Nanobody variants against a bacterial VOC domain-containing protein

Target, a bacterial VOC domain-containing protein: MSETTKPNPVTPYLSVRNGIEAISFYEQAFGAEEAERYEFEGKLGHAALRINGGVIFMADEFPEHEAMTGNVAPPTLGDRTTFTISLQVDDADAWHQRAVEAGCTSIRDVTEEFFGRHGKVRDPYGHVWSLVTMKAKA

Starting nanobody, numbered sequentially along the chain: QVQLQESGGGLVQAGGSLRLSCAASGSIANAYVVGWYRQAPGKQREFVAISLFAGIIYAGSVKGRFTISRDNAKNTVYLQMNSLEPEDTAVYYCNVRLDNKDYWGQGTQVTVSA

Co-folded model of the target and the binder:
């Protein structure tokens, strides 16, 4: 097993549309490194992306098949999601700016919070990310 | 390197059942994708069943009749085929994706007689 494909104990599995294009987007927006890719009938069957030392998984929806995956992409939910991914980074301002320049929409510009610097974006695939630089804890 | 060996093919009457096995020469516990594909003479290879990390996808023509499973302790992938039809006649190939490489078996012939 490659060390770059080891998942964290809890690993988000994002459902998207146009997942093959989404890999390039996450490389630009979050410096993602592709660790695994499986394409299936011109769509993304599975990908593992390493982002800032963590791992996410990603795949397309397959409504054209009888898929028992439970995967539902945000556009199918009217651009709604049930969770936010909190990405811990060394410079929330820089990461937020990079994400917006790559095509994310800012939900919250980076501001100082009691826990540190925090900004929030929605990516073009409808997923929501918080970008957080935590203050050191006592 | 992983080698895959399919078995369990053969001749069966329509309405019958077969169970295909795909034995791997090494561990497949870390394989994110295992699958079965088939190819009839003169046709393109088509997927039959694919087990992804998130779940299972069946081709519409086999849903409800075929079941993919795996036994990691035996490093084996299975395809249970029920209610077989003449249109299921093909060479069936096992596929495993491991370490960003696709591995394929040599195939096993399934022939369904009317």
């Amino acid at each position: 097993m490659s060390e770059t494909t080891k998942p964290n104990p809890v690993t988000p599995y994002l459902s998207v549309r146009n997942g093959i294009e989404a890999i390039s987007f996450y490389e630009q927006a979050f410096g993602a490194e592709e660790a695994e890719r499986y394409e299936f009938e011109g769509k993304l069957g599975h990908a593992a992306l390493r982002i800032n030392g963590g791992v996410i998984f990603m795949a397309d929806e397959f409504p054209e098949h009888e898929a028992m995956t439970g995967n539902v992409a945000p556009p199918t939910l009217g651009d709604r999601t049930t969770f936010t991914i909190s990405l811990q980074v060394d410079d929330a301002d820089a990461w937020h700016q990079r994400a917006v320049e790559a095509g994310c929409t800012s939900i919250r510009d980076v501001t100082e919070e009691f826990f540190g610097r925090h900004g929030k974006v929605r990516d073009p695939y409808g997923h929501v990310w918080s970008l957080v630089t935590m203050k050191a804890k006592a | 390197q992983v080698q895959l060996q399919e078995s369990g093919g053969g001749l069966v009457q329509a309405g019958g059942s077969l169970r295909l096995s795909c034995a791997a020469s090494g561990s497949i516990a870390n394989a994110y994708v295992v699958g079965w594909y088939r190819q009839a003479p003169g046709k393109q290879r088509e997927f039959v069943a694919i087990s992804l990390f998130a779940g299972i996808i069946y081709a519409g023509s086999v849903k409800g009749r075929f079941t993919i499973s795996r036994d990691n302790a035996k490093n084996t992938v299975y395809l249970q085929m029920n209610s077989l039809e003449p249109e299921d006649t093909a060479v069936y190939y096992c596929n495993v994706r491991l370490d960003n490489k696709d591995y394929w078996g040599q195939g096993t012939q399934v022939t369904v007689s009317a």

All structures and effects of swaps described here are computed predictions, not measurements.

The first variant has valine in place of Ala54, a CDR2 residue resting on the target's Tyr13. Predicted affinity: about the same. Valine keeps that contact and also reaches the target's Ala59, Thr69 and Asn71, apparently to no net benefit. The starting design remains the baseline.

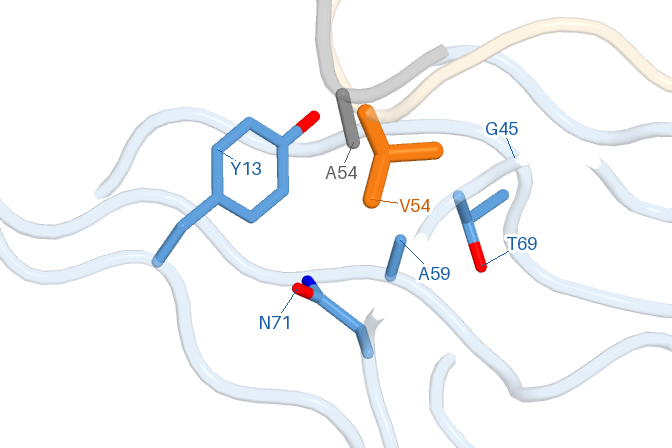
Valine in place of Ala54 near target Tyr13, Ala59, Thr69 and Asn71, with the old side chain gray, the new one orange and target residues blue. The close-ups each come from a single predicted structure, whose polar contacts are dashed; the text counts only contacts that most of the models share.

Two CDR2 swaps come together: lysine in place of Ile56, whose backbone hydrogen-bonds to the target's Met68, and valine in place of Ile57, which lies against the target's Phe62, His65 and Ala67. Predicted call: reduces binding. Lysine loses the backbone bond, while the shorter valine touches the target's Phe40 and His65. Either could be responsible, and neither is kept.

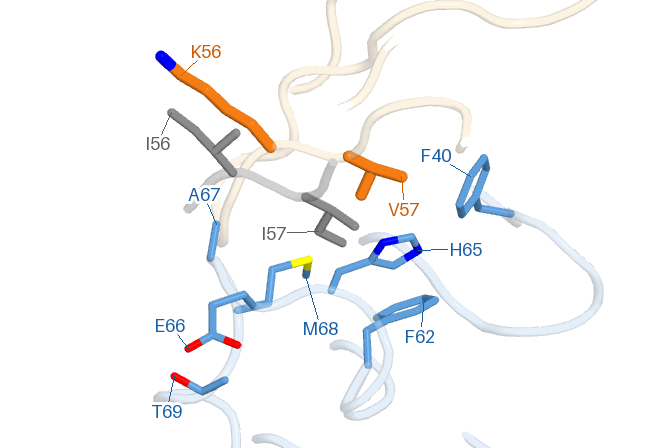
Lysine in place of Ile56 and valine in place of Ile57, with target Phe40, Phe62, His65, Ala67 and Met68.

Another pairing puts glutamine in place of Ile57 and threonine in place of Asp99, a CDR3 residue with no consistent target contact. This probably leaves the binder holding the target far less tightly. The complex is too uncertain to read contacts from or to apportion blame, and both swaps are dropped.

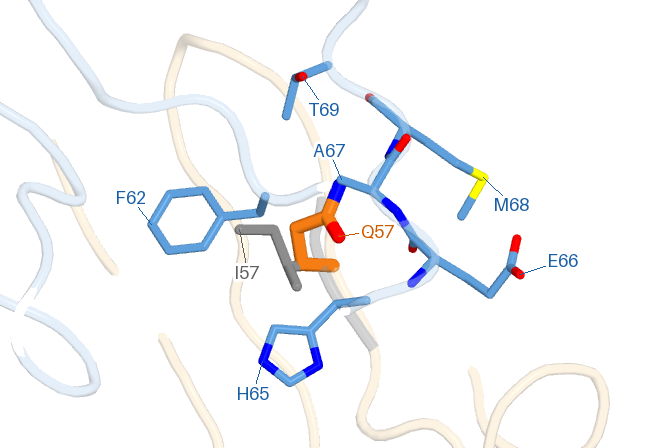
Glutamine in place of Ile57, overlaid on the earlier pose, near target Phe62, His65 and Ala67.

Glutamine in place of Ile57 is also tried alone, at the same contact with the target's Phe62, His65 and Ala67. The binding outlook is likely negative, though less so than for the pair. Again no reliable pose emerges. A polar amide presumably suits this largely nonpolar patch poorly, and isoleucine stays.

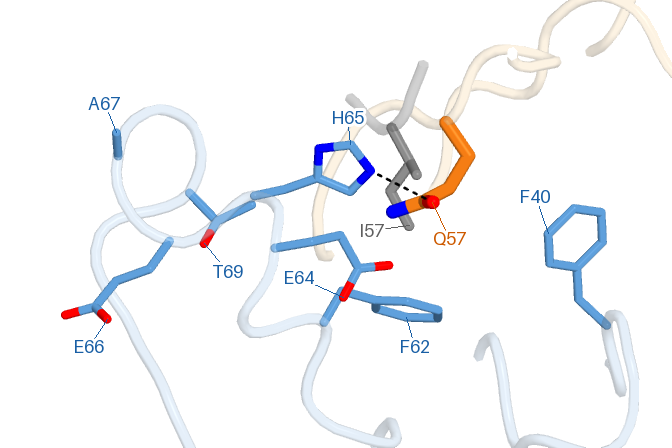
Glutamine in place of Ile57 among target Phe40, Phe62, His65 and Ala67.

Serine goes in place of Leu52, the CDR2 residue sitting against the target's Tyr38 and Gly45. The computed call is much worse. The binder cannot be placed with confidence, but a small polar side chain would plausibly leave a gap over the target's glycine. Leucine is retained.

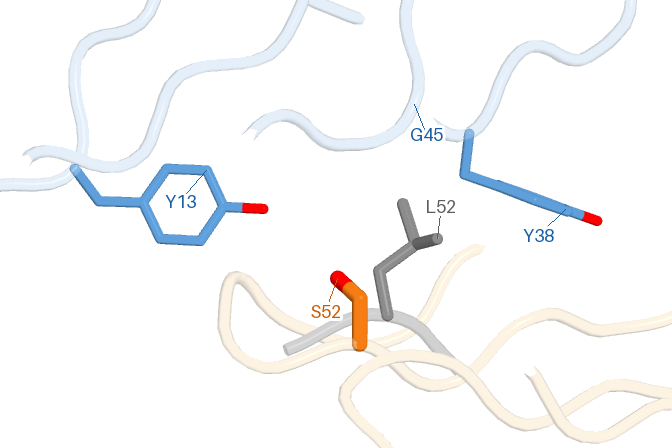
Serine in place of Leu52 beside target Tyr13, Tyr38 and Gly45.

Next is glutamate in place of Ile56, the backbone partner of the target's Met68. Predicted affinity: worsened. Glutamate only grazes the target's His65 and Met68, and the binder's Ile57 slips off the target's Ala67. Lysine lost the backbone bond too, so isoleucine may hold this strand in shape better than a flexible side chain of either charge. The baseline stands.

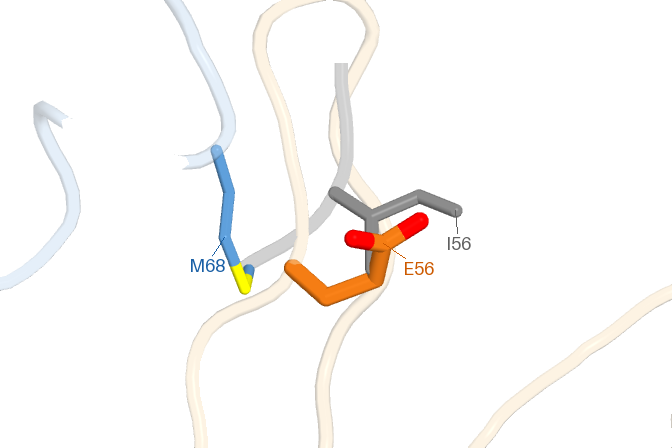
Glutamate in place of Ile56 next to target Met68.

Leucine takes the place of Tyr58, which leans on the target's Met68 from the end of CDR2. Predicted call: does little to binding. Leucine still touches Met68 and adds packing and a backbone hydrogen bond with the target's Glu66. The aromatic ring seems dispensable, but the swap is not adopted.

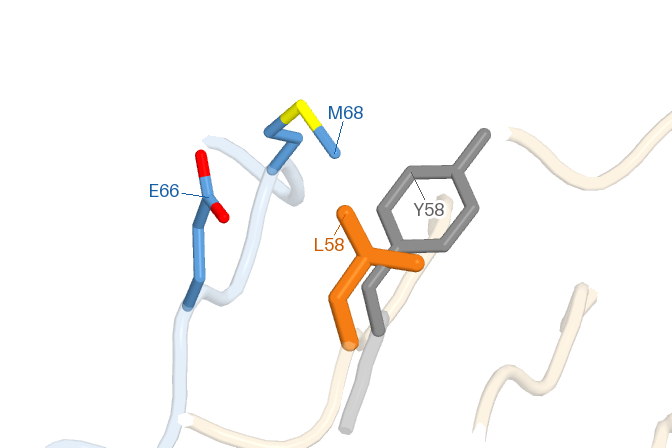
Leucine in place of Tyr58 with target Glu66 and Met68.

The same contact with the target's Met68 is tested with arginine in place of Tyr58. This probably leaves the binder gripping the target more tightly. Arginine makes the contacts leucine did, plus a salt bridge to the target's Glu66. That charge pairing is the likeliest source of the gain, which comes despite lost hydrogen bonds from the binder's Tyr37 and Asn100. This becomes the baseline.

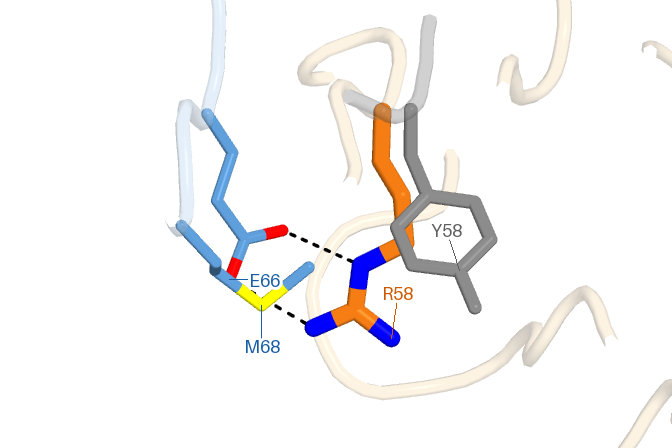
Arginine in place of Tyr58 with target Glu66 and Met68.

Alanine goes in place of Gly55, a CDR2 residue that merely brushes the target's Met68 and Thr69. The binding outlook is likely positive. The pose shifts, and both the new methyl group and the binder's Leu52 meet the target's Phe62. Alanine may fill a small space while stiffening the loop, and it joins Arg58 in the baseline.

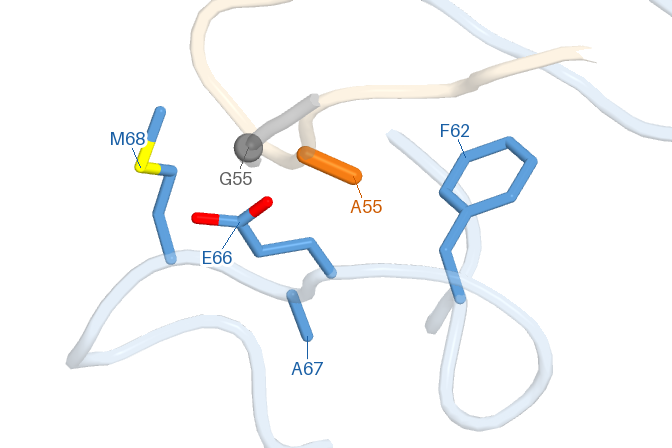
Alanine in place of Gly55, with the old binder overlaid on the new pose, near target Phe62, Glu66 and Met68.

Proline is tried in place of Ile57, which now lies against the target's Phe40 and His65. The computed call is much worse. Proline keeps only Phe40, and the backbone bonds from the binder's Ala54 to the target's Met68 and from its Ile56 to the target's Glu66 disappear. The rigid ring probably distorts this strand, so the swap is discarded.

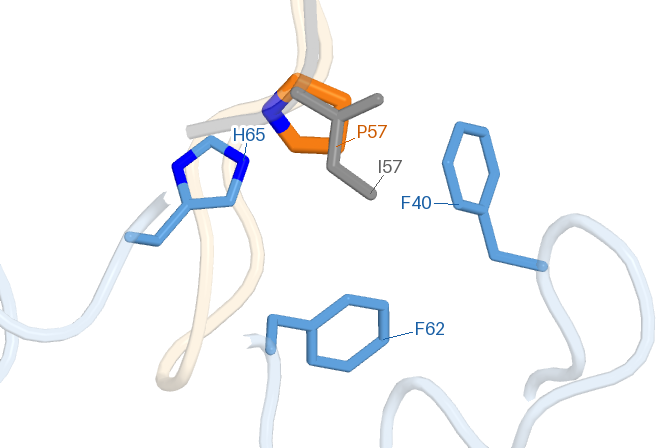
Proline in place of Ile57 near target Phe40, Phe62 and His65.

One variant combines methionine in place of Phe53, which touches the target's Tyr13, with phenylalanine in place of Arg97, a CDR3 residue that hydrogen-bonds to the backbone of the target's Arg37 and rests on its Tyr38. Predicted affinity: improved. Methionine keeps the Tyr13 contact, and phenylalanine spreads across the target's Glu36, Arg37 and Tyr38. The binder's Tyr37 also regains its hydrogen bond to the target's Tyr38. A flat ring may suit this strand surface, but the credit cannot be divided. Both swaps enter the baseline.

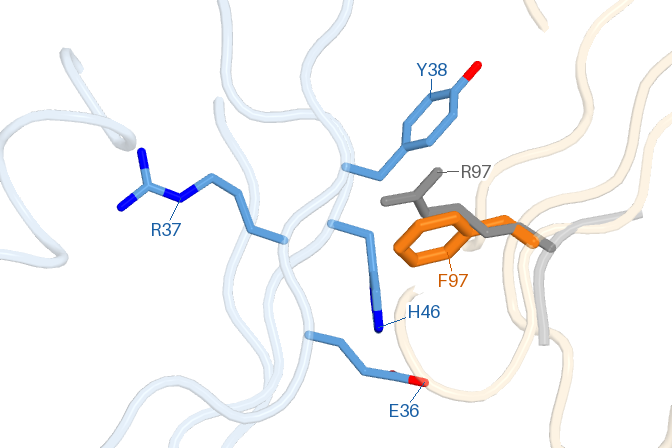
Phenylalanine in place of Arg97 with target Glu36, Arg37, Tyr38 and His46.

Threonine goes in place of Leu52, by now in contact with the target's Tyr38, Gly45 and Phe62. Predicted call: sharply reduces binding. Threonine hardly reaches the target, and the binder's Ala54 and Ala55 both come off Phe62. As with serine, a short polar side chain seems unable to fill this site. The baseline is unchanged.

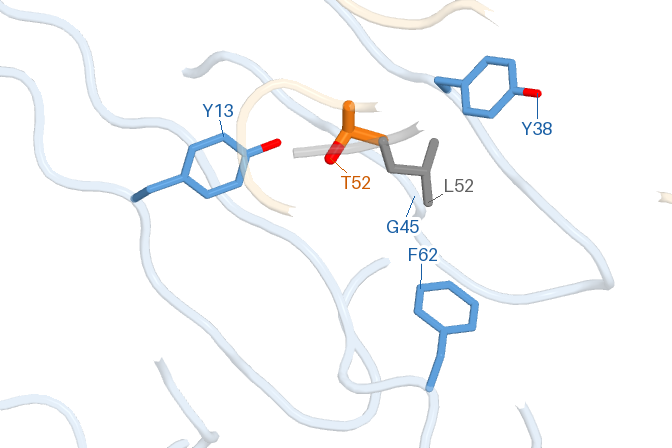
Threonine in place of Leu52 among target Tyr13, Tyr38, Gly45 and Phe62.

Leucine is put in place of Ala55, whose methyl group meets the target's Phe62. This probably leaves the binder attached far less tightly. Leucine touches both Phe62 and the target's Glu66, but the backbone bonds from the binder's Ala54 and Ile56 are lost. There appears to be room for a methyl and little more, so alanine stays.

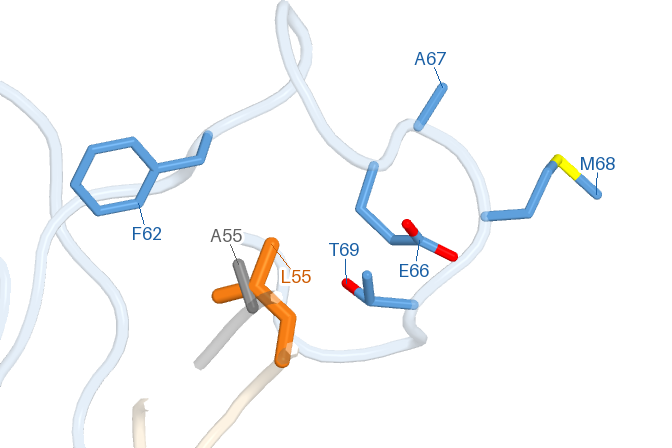
Leucine in place of Ala55 near target Phe62, Glu66 and Met68.

Leucine in place of Ile56 is paired with serine in place of Phe97. The isoleucine contacts the target's Glu66 and Met68, and the ring covers the target's Glu36, Arg37 and Tyr38. The binding outlook is likely negative. Leucine keeps the backbone bond to Glu66 but loses Met68, and serine only skims Tyr38. Both losses of packing could contribute, and neither swap is carried forward.

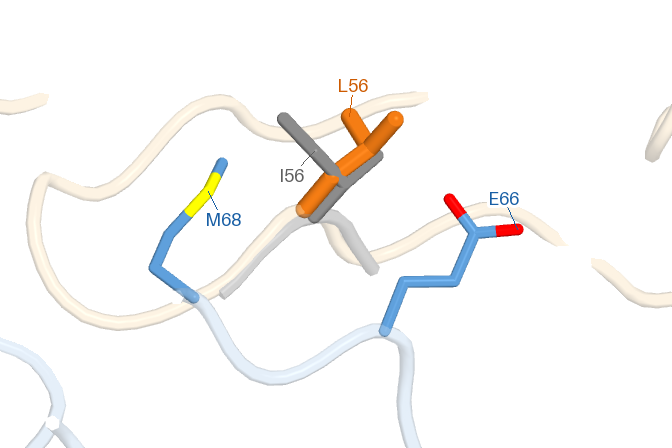
Leucine in place of Ile56 with target Glu66 and Met68.

In CDR1, leucine goes in place of Tyr32, which lies against the target's His46 and Phe57. The computed call is much worse. Leucine reaches only His46, and the binder shifts, losing the hydrogen bond from its Tyr37 and the contact between its Leu52 and the target's Phe62. The larger aromatic side chain may help set the whole pose, and it is retained.

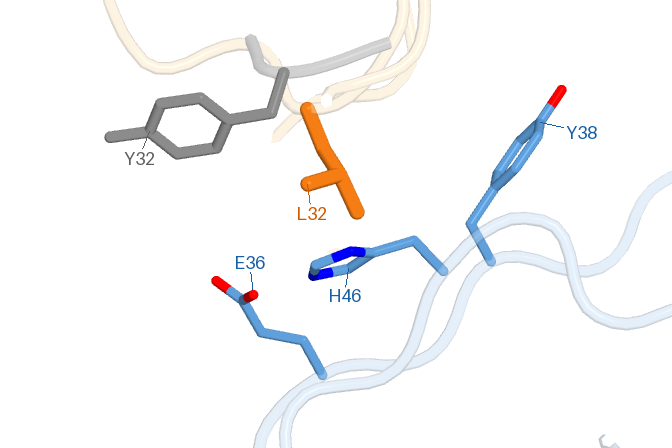
Leucine in place of Tyr32, with the old binder overlaid on the new pose, near target Glu36, Tyr38 and His46.

Phenylalanine in place of Leu52, at the target's Tyr38, Gly45 and Phe62, comes with leucine in place of Arg58, the salt-bridge partner of the target's Glu66. Predicted affinity: greatly worsened. Phenylalanine keeps those contacts and adds the target's Phe40, while Leu58 makes no lasting contact. The missing salt bridge, crowding by the ring, or both could explain this. The pair is dropped.

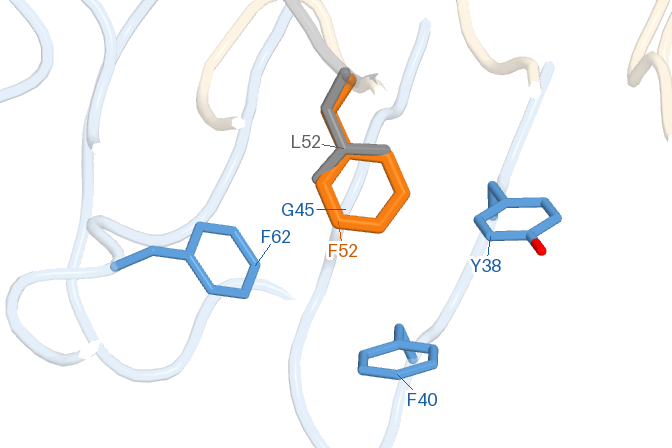
Phenylalanine in place of Leu52 among target Tyr38, Phe40, Gly45 and Phe62.

Tyrosine goes in place of Asn30 in CDR1, which grazes the target's Met1 and Pro7, and methionine in place of Asn100 in CDR3, which touches the target's Glu36 and hydrogen-bonds to the backbone of its Arg37. Predicted call: reduces binding. Tyrosine settles on the target's Lys6 and Pro7, and methionine on Glu36 and Arg37, but the binder's positions 99 and 100 lose hydrogen bonds to that strand. The added packing may not repay them, though neither swap is tested alone. Both asparagines stay.

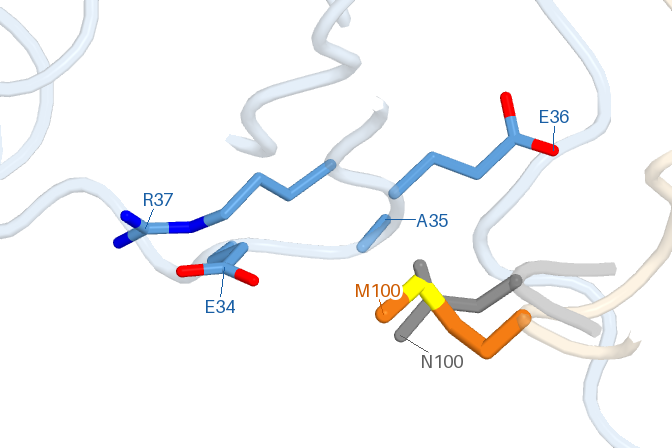
Methionine in place of Asn100 near target Ala35, Glu36 and Arg37.

Alanine is tried in place of Phe97, the ring over the target's Glu36, Arg37 and Tyr38. This probably leaves the binder holding the target less tightly. Alanine has no consistent contact, and the binder's Tyr32 leaves the target's Phe57 for Glu36 and Tyr38. This position apparently needs bulk, which also fits the serine variant. Phenylalanine remains.

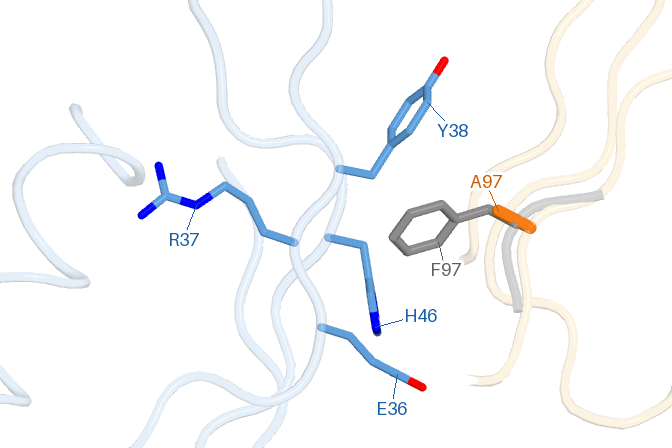
Alanine in place of Phe97 with target Glu36, Arg37, Tyr38 and His46.

The best design overall carries Met53, Ala55, Arg58 and Phe97. Its interface is modelled with confidence, and it is predicted to bind far better than the start.

Final nanobody: QVQLQESGGGLVQAGGSLRLSCAASGSIANAYVVGWYRQAPGKQREFVAISLMAAIIRAGSVKGRFTISRDNAKNTVYLQMNSLEPEDTAVYYCNVFLDNKDYWGQGTQVTVSA

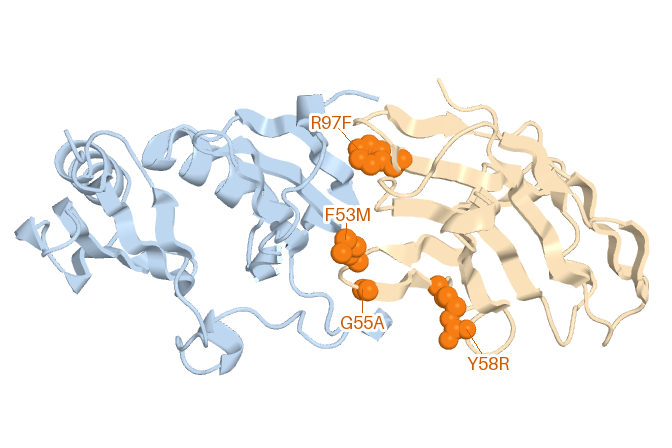
The whole final complex, with the target pale blue, the binder pale orange and side chains that differ from the start as orange spheres.

The predictions favor a binder whose CDR2 fits closely against the target's aromatic residues and pairs backbone to backbone with the target's Glu66 and Met68. They favor leucine at binder position 52 against the target's Tyr38, Gly45 and Phe62, a single methyl at 55 against Phe62, isoleucines at 56 and 57, and arginine at 58 for the charge of Glu66. Beyond CDR2, they favor tyrosine at 32 against the target's His46 and Phe57, and a large side chain such as phenylalanine at 97 over its Glu36 to Tyr38 strand. The support for Met53 and Asn100 comes only from paired swaps.

The predictions disfavor small polar residues at binder position 52, leucine's bulk at 55, charge at 56, glutamine or proline at 57, and smaller side chains at 32 and 97. Extra contacts are not expected to help when they cost the backbone hydrogen bonds along CDR2.